User: The target is a PadR N-terminal domain-containing transcription regulator from Candidatus Hadarchaeia, possibly just one domain of it. Where does this 87-residue minibinder sit on it?

Target sequence: MKERTAPDEAGDEKAVFSGSVQKSVRDELEYLVLALLLKRPRCGTDIIKTIHGKFGLLLSPGTIYPLLHDLERRGLVQHEPSGKVKRYRPVRGMEEKIRGLLQDRINAKRMILSFLQNGE

Starting binder: SANLRLDDAAFDVYFAVHEYLSTGDPAVLEETLRRVLEAYPGSTDAQLERLLRIFDRAIDEGTPDEGERERQRARFEVLLAEVAARR

Computed backbone of the complex, before any changes:
Amino acid sequence: MKERTAPDEAGDEKAVFSGSVQKSVRDELEYLVLALLLKRPRCGTDIIKTIHGKFGLLLSPGTIYPLLHDLERRGLVQHEPSGKVKRYRPVRGMEEKIRGLLQDRINAKRMILSFLQNGE
Amino acid sequence: SANLRLDDAAFDVYFAVHEYLSTGDPAVLEETLRRVLEAYPGSTDAQLERLLRIFDRAIDEGTPDEGERERQRARFEVLLAEVAARR
Repeated sequence: MKERTAPDEAGDEKAVFSGSVQKSVRDELEYLVLALLLKRPRCGTDIIKTIHGKFGLLLSPGTIYPLLHDLERRGLVQHEPSGKVKRYRPVRGMEEKIRGLLQDRINAKRMILSFLQNGE
Repeated sequence: SANLRLDDAAFDVYFAVHEYLSTGDPAVLEETLRRVLEAYPGSTDAQLERLLRIFDRAIDEGTPDEGERERQRARFEVLLAEVAARR
């Protein structure tokens, strides 16, 4: 029997907290994917599993693969032959550019966080 | 839903559902469901409920149209019942 308990009925409380994390993850998804690929080559399903394990967000192939294709079109990542799955990695020579993109994003988020905390 | 963690078997089903929704070919999904149901012969009703929840999460992420989600869920329920009956 599927029954909503008090936590499930107050799932708004858990959903609101998880919803804030999941919304933030979706907003930063491009950068999270780039960070994962800097560590090692990964296929789309590995990326989905890793983000789910870390943040609880369950992404679909319909979200991840268009993002990977967009990153590939922009020359930041490429796929390589690896059996029957496409494994993605940074384009050779683009690792430092990707690190710079991540750092710029981190700096921007720090400025916003400081304002939220301090009003300035 | 954000508190549910998928194990490897649940991910196999989740990805197989997406393949089915994308291609219309249920073969991988049928084999995946059979394997999962055979590996965990415990409470059949609890297993079936869990598999329906995995399906719902897959269609919620990939199928924004409410009517299409309802039709796909009905098809999945029939498929699941057929696979469960054969074990």

Model: It covers a patch around target His52 and Leu58. Binder Leu6, in a loop, and Phe11, on helix 1, lie against both. Further along that helix, Tyr14 meets target Leu58 and Leu59, Phe15 meets Thr45, Ile48 and Lys49, and His18 meets Pro61. From binder helix 3, Arg57 touches target Leu58 and Glu61 forms a salt bridge with Arg26. All structures and outcomes here are computed, with no experimental confirmation.

User: Compare each step with the best design so far, the baseline. What does Ala10→Asp in the binder do to the strength of the complex?

Model: It is predicted to strengthen it. Neither residue makes a steady target contact from this helix 1 position at this step. The binder shifts its pose, but no direct contact explains the gain. Asp10 joins the baseline.

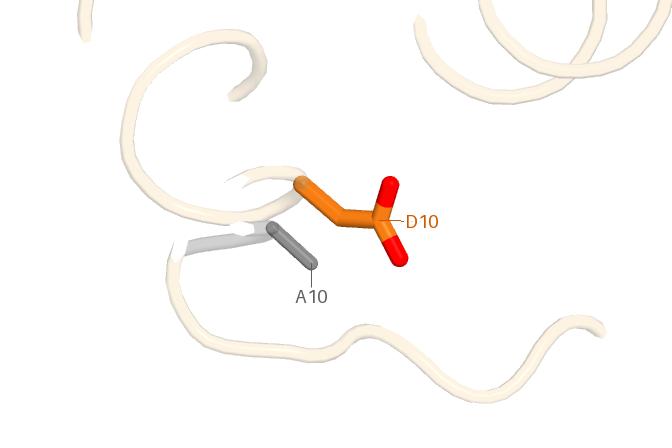
Ala10→Asp, with the old side chain gray and the new one orange; target residues are blue in close-ups, but none is near enough here. Throughout, dashed lines are the polar contacts of just the one model drawn; some don't hold up in repeat predictions, and the text doesn't count them.

User: Assume Asp60→Leu is introduced. Is binding predicted to drop?

Model: No, it's predicted to stay level. Neither side chain engages the target from this spot on helix 3, which may be why trading charge for hydrophobicity matters little. The baseline keeps Asp60.

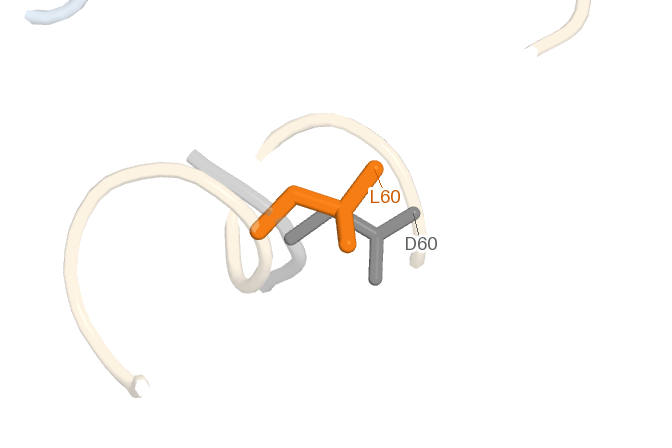
Asp60→Leu, with the old binder laid onto the new pose and no target residue near enough to draw.

User: Is the Ala46→Glu variant a stronger binder?

Model: No, it's predicted to bind about as well. Alanine has no lasting target contact here on helix 3, and the longer, acidic glutamate finds none either. Ala46 stays.

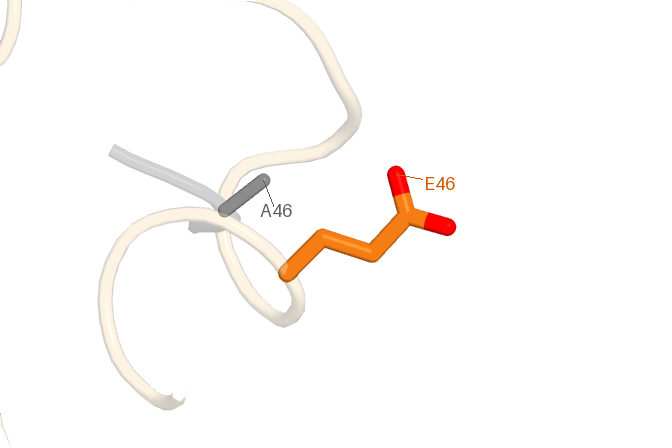
Ala46→Glu, with no target residue close enough to show.

User: What does Glu19→Asp do to the complex?

Model: Nothing notable, by the prediction. The substitution shortens a helix 1 side chain while keeping its charge, and neither version holds on to the target. Glu19 stays.

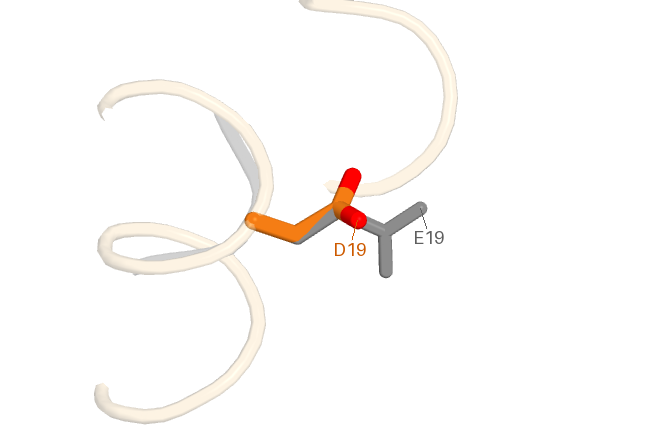
Glu19→Asp, with no target residue in drawing range.

User: Assume Tyr14→Ser is introduced. Is binding predicted to drop?

Model: Yes, it's predicted to drop sharply. On helix 1, Tyr14 rests against target Leu58 and hydrogen-bonds to the backbone of Leu59. Serine has a hydroxyl too, but probably lacks the reach for either role. The variant has no reliable pose, so its contacts are unknown. Tyr14 stays.

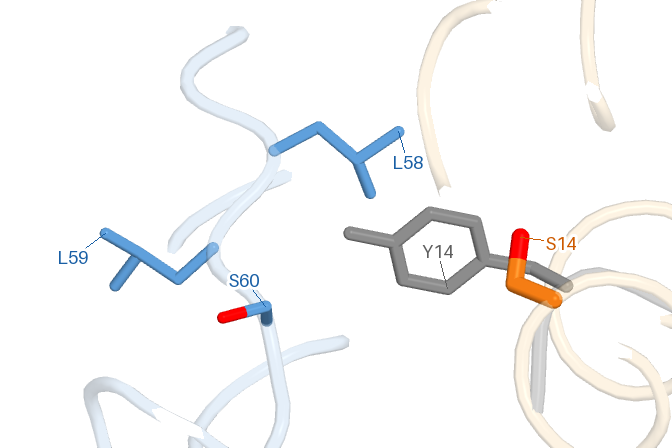
Tyr14→Ser, with the variant laid onto the earlier pose beside target Leu58, Leu59 and Ser60.

User: Is the Tyr14→Val variant a stronger binder?

Model: No, it's predicted to be much weaker. Valine only grazes target Leu58 and cannot make tyrosine's hydrogen bond to Leu59. The pose shifts, separating binder Phe15 from target Pro61 and binder Arg57 from target Leu58. A small hydrophobic group seems insufficient, and the baseline is unchanged.

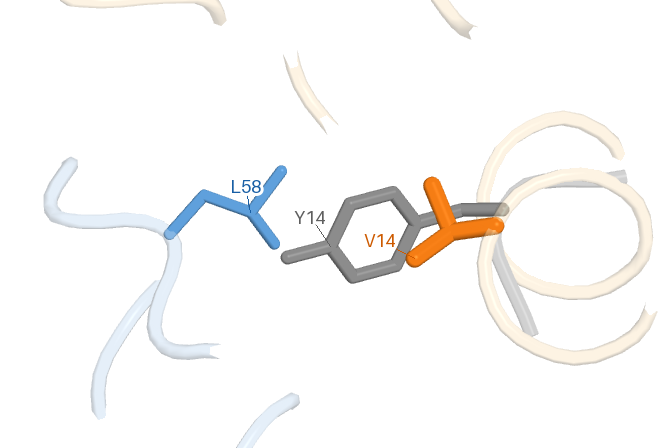
Tyr14→Val near target Leu58, with the old binder laid onto the new pose.

User: What does Phe11→Glu do to the strength of the complex?

Model: It weakens it greatly in the prediction. The helix 1 phenylalanine nestles among target Lys49, His52 and Leu58, whereas the glutamate variant cannot be placed with confidence. Despite the nearby lysine, this spot probably favors a broad nonpolar face over a charge that is costly to bury. Phe11 stays.

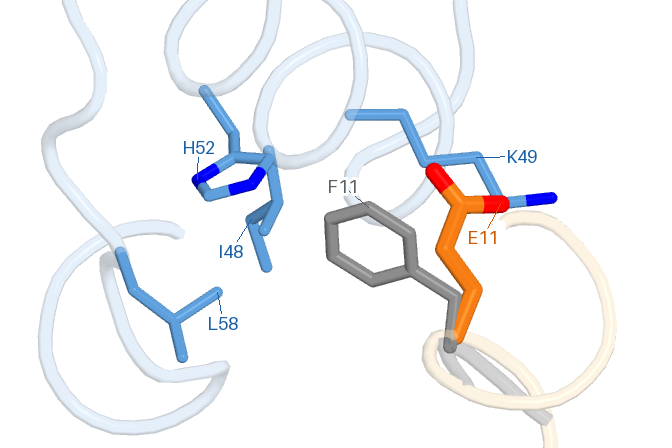
Phe11→Glu, with the variant laid onto the earlier pose among target Ile48, Lys49, His52 and Leu58.

User: Suppose Tyr14→Thr is introduced. Is binding predicted to drop?

Model: Yes, a large drop is predicted, and no dependable pose emerges. Threonine combines a hydroxyl with a methyl group, but is short, like serine and valine. That suggests it takes tyrosine's ring to cover target Leu58 while reaching the Leu59 backbone. The baseline keeps Tyr14.

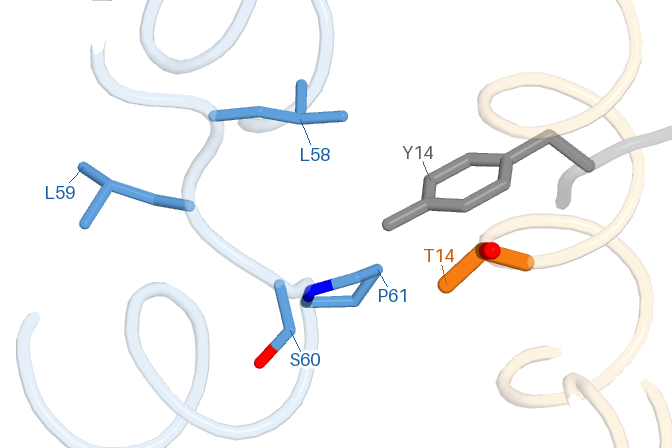
Tyr14→Thr beside target Leu58, Leu59, Ser60 and Pro61.

User: Is the Thr63→Val variant a stronger binder?

Model: No, its predicted binding is about the same. This loop position has no steady target contact with or without its hydroxyl. Elsewhere, binder Asn3 comes to touch target Val16, without evident benefit. Thr63 stays.

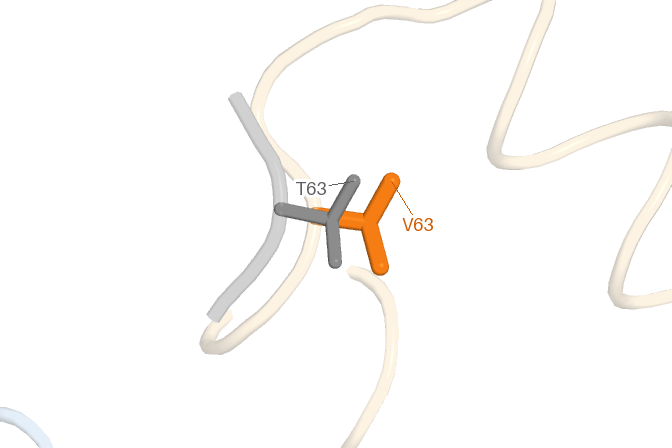
Thr63→Val, with no target residue near enough to appear.

User: What does Phe11→Leu do to the complex?

Model: It is predicted to weaken it considerably. Leucine still meets target Lys49 and His52, but misses Leu58. Binder Phe15 also loses target Pro61, and binder Glu61 loses its salt bridge to Arg26. Hydrophobicity alone seems inadequate, as the larger, flat ring may be needed to span this patch. Phe11 is retained.

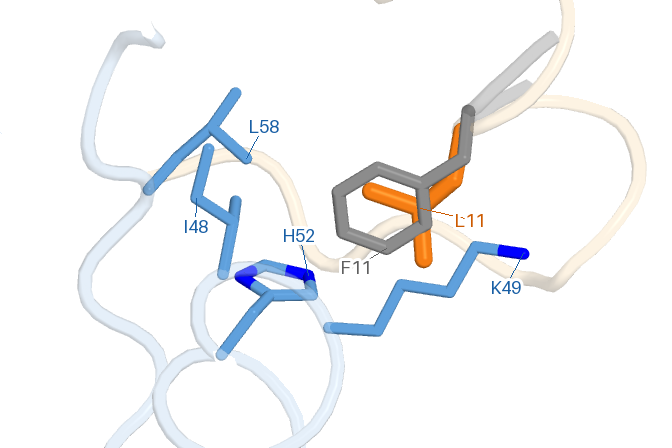
Phe11→Leu among target Ile48, Lys49, His52 and Leu58.

User: Assume Phe15→Ile is introduced. Is binding predicted to drop?

Model: Yes, it's predicted to drop. In the baseline, this helix 1 ring touches target Thr45, Ile48 and Pro61, while isoleucine keeps only Thr45. Binder Phe11 gains target Ile48 but loses His52, and the salt bridge from binder Glu61 to target Arg26 goes. The smaller, branched side chain probably fills the space poorly, so Phe15 stays.

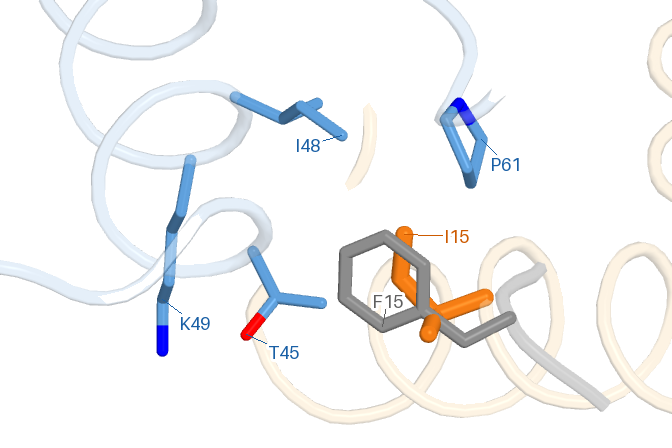
Phe15→Ile beside target Thr45, Ile48, Lys49 and Pro61.

User: Is the His18→Ser variant a stronger binder?

Model: No, it's predicted to be weaker. From helix 1, the baseline's histidine leans on target Ser60 and Pro61. Serine reaches only Pro61, so the loss plausibly reflects the surface that the ring covers. His18 stays.

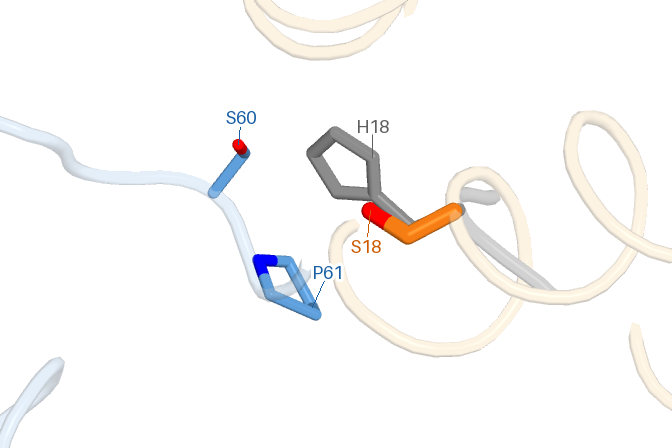
His18→Ser next to target Ser60 and Pro61.

User: What does Phe15→Leu do to the strength of the complex?

Model: It greatly weakens the modelled complex. Leucine keeps target Thr45 and Pro61 but, like isoleucine, loses Ile48, suggesting that the ring fits better than either aliphatic shape. The contacts don't explain why leucine costs more than isoleucine. The baseline keeps Phe15.

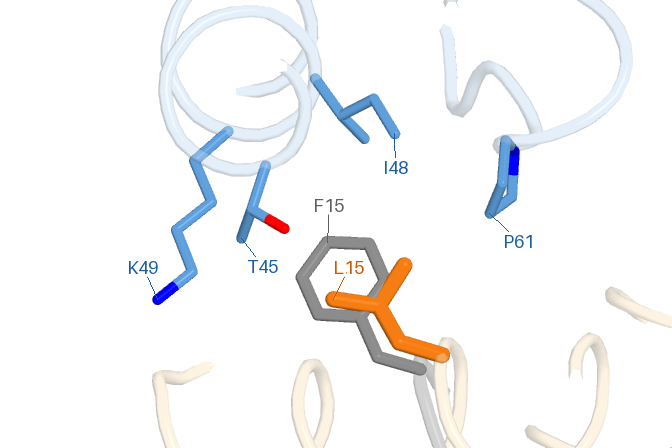
Phe15→Leu beside target Thr45, Ile48, Lys49 and Pro61.

User: Assume Leu6→Gln is introduced. Is binding predicted to drop?

Model: Yes, it's predicted to fall steeply. This loop leucine lies against target His52 and Leu58, and its backbone hydrogen-bonds to His52. Glamutine could in principle keep a backbone bond, but its polar amide probably suits the packing poorly. The variant's placement is too uncertain to tell, and Leu6 stays.

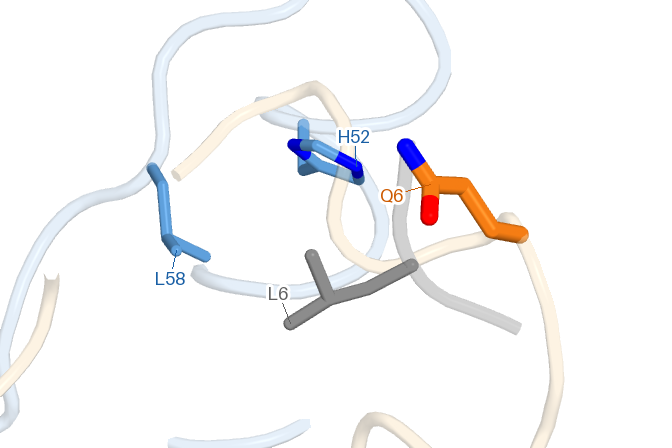
Leu6→Gln, with the variant laid onto the earlier pose near target His52 and Leu58.

User: Is the Phe11→Thr variant a stronger binder?

Model: No, it's predicted to be far weaker, with no trustworthy pose. Small and partly polar, threonine is unlikely to bridge target Lys49, His52 and Leu58 as phenylalanine does. With the glutamate and leucine results, this points to a need for the ring, which stays.

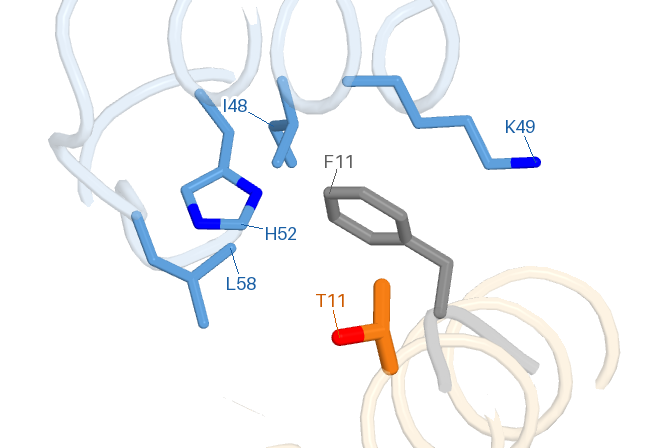
Phe11→Thr among target Ile48, Lys49, His52 and Leu58.

User: What does Leu29→Arg do to the complex?

Model: It strengthens it in the prediction. Neither residue has a steady target contact from this helix 2 position, so the effect appears indirect. The pose shifts, and binder Leu4 now lies against target Pro7 and Asp8 and hydrogen-bonds through its backbone to His52, while binder Arg57 leaves target Leu58. Those new contacts may account for the gain, though how arginine brings them about is unclear. Arg29 joins Asp10 in the baseline.

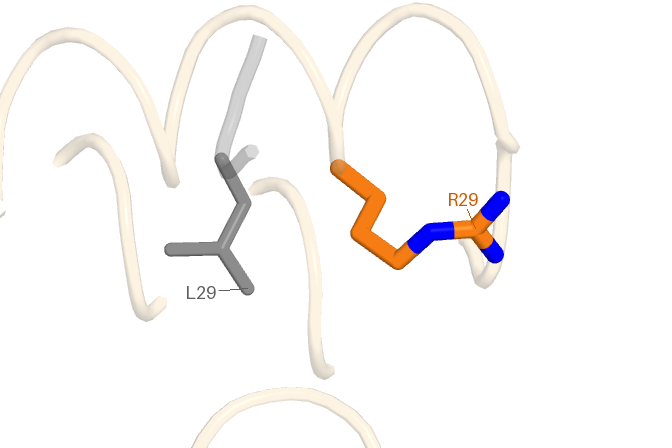
Leu29→Arg, with the old binder laid onto the new pose and no target residue close enough to draw.

User: Suppose Pro26→Glu is introduced. Is binding predicted to drop?

Model: No, it's predicted to hold level. Neither the rigid proline nor the charged glutamate engages the target from this position on helix 2. Pro26 stays.

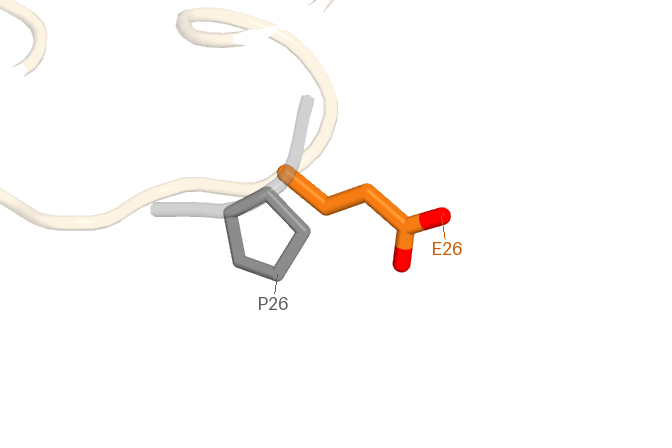
Pro26→Glu, with no target residue in drawing range.

User: On this baseline, is the Asp60→Leu variant a stronger binder?

Model: No, it's again expected to bind about as well. This helix 3 position still has no lasting target contact with either side chain, so Asp60 remains.

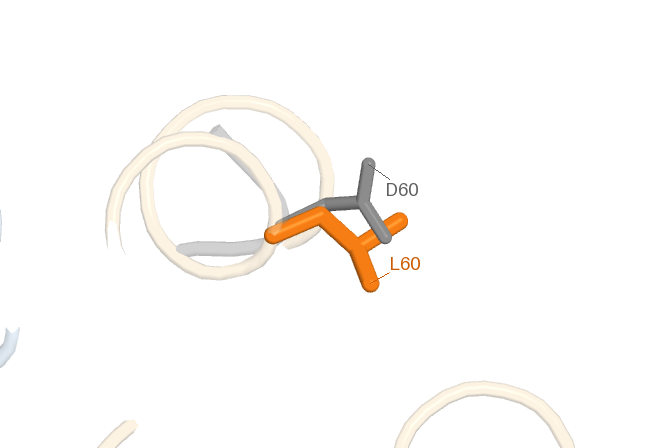
Asp60→Leu, with no target residue near enough to show.

User: What does Pro41→Leu do to the strength of the complex?

Model: It is predicted to weaken it severely. In the baseline, this loop proline rests on target Glu3 and Arg4, while leucine makes no steady contact. The pose shifts, and binder Leu4 loses its hold on target Pro7, Asp8 and His52. Proline restricts the backbone, which may shape the loop to receive the target's N-terminal stretch. Pro41 stays.

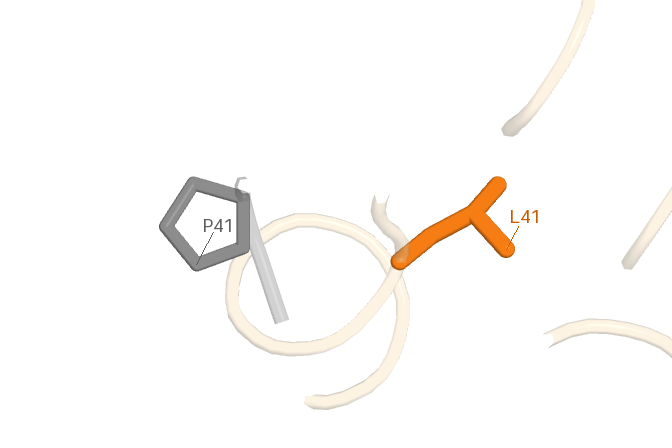
Pro41→Leu, with the old binder laid onto the new pose and no target residue close enough to draw.

User: Which design comes out best overall?

Model: The one carrying Ala10→Asp and Leu29→Arg, which is predicted to bind far better than the starting binder and has a confidently modelled interface.

Final binder: SANLRLDDADFDVYFAVHEYLSTGDPAVREETLRRVLEAYPGSTDAQLERLLRIFDRAIDEGTPDEGERERQRARFEVLLAEVAARR

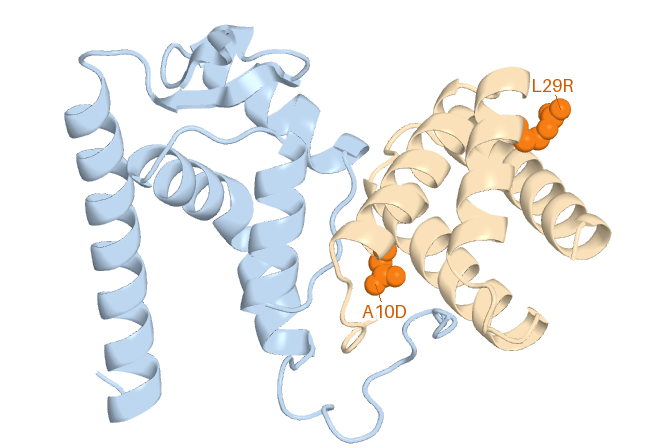
The whole final complex, with the target pale blue, the binder pale orange, and the substituted Asp10 and Arg29 side chains as orange spheres.

User: What does this target want from a binder?

Model: The predictions favor a row of rings on binder helix 1: Phe11 across target Lys49, His52 and Leu58; Tyr14 on Leu58, with a hydrogen bond to the Leu59 backbone; Phe15 against Thr45, Ile48 and Pro61; and His18 on Pro61. They also favor nonpolar binder Leu6 beside target His52 and Leu58.

The best model holds the target's N-terminal stretch as well, through binder residues including Leu4, Tyr40 and Pro41. Acidic binder residues add salt bridges: Asp7 and Asp10 to target Arg4, Asp8 to Lys49, and Glu61 to Arg26. The Asp10 bridge is not evident when that substitution first enters, so it cannot be assumed to explain that gain.

The predictions argue against smaller aliphatic or polar replacements for the rings, a polar side chain at binder position 6, and leucine in place of Pro41. Positions without target contacts mostly tolerate substitution, yet both predicted gains arise at such positions and come with a shifted pose, so each substitution is best judged across the whole interface.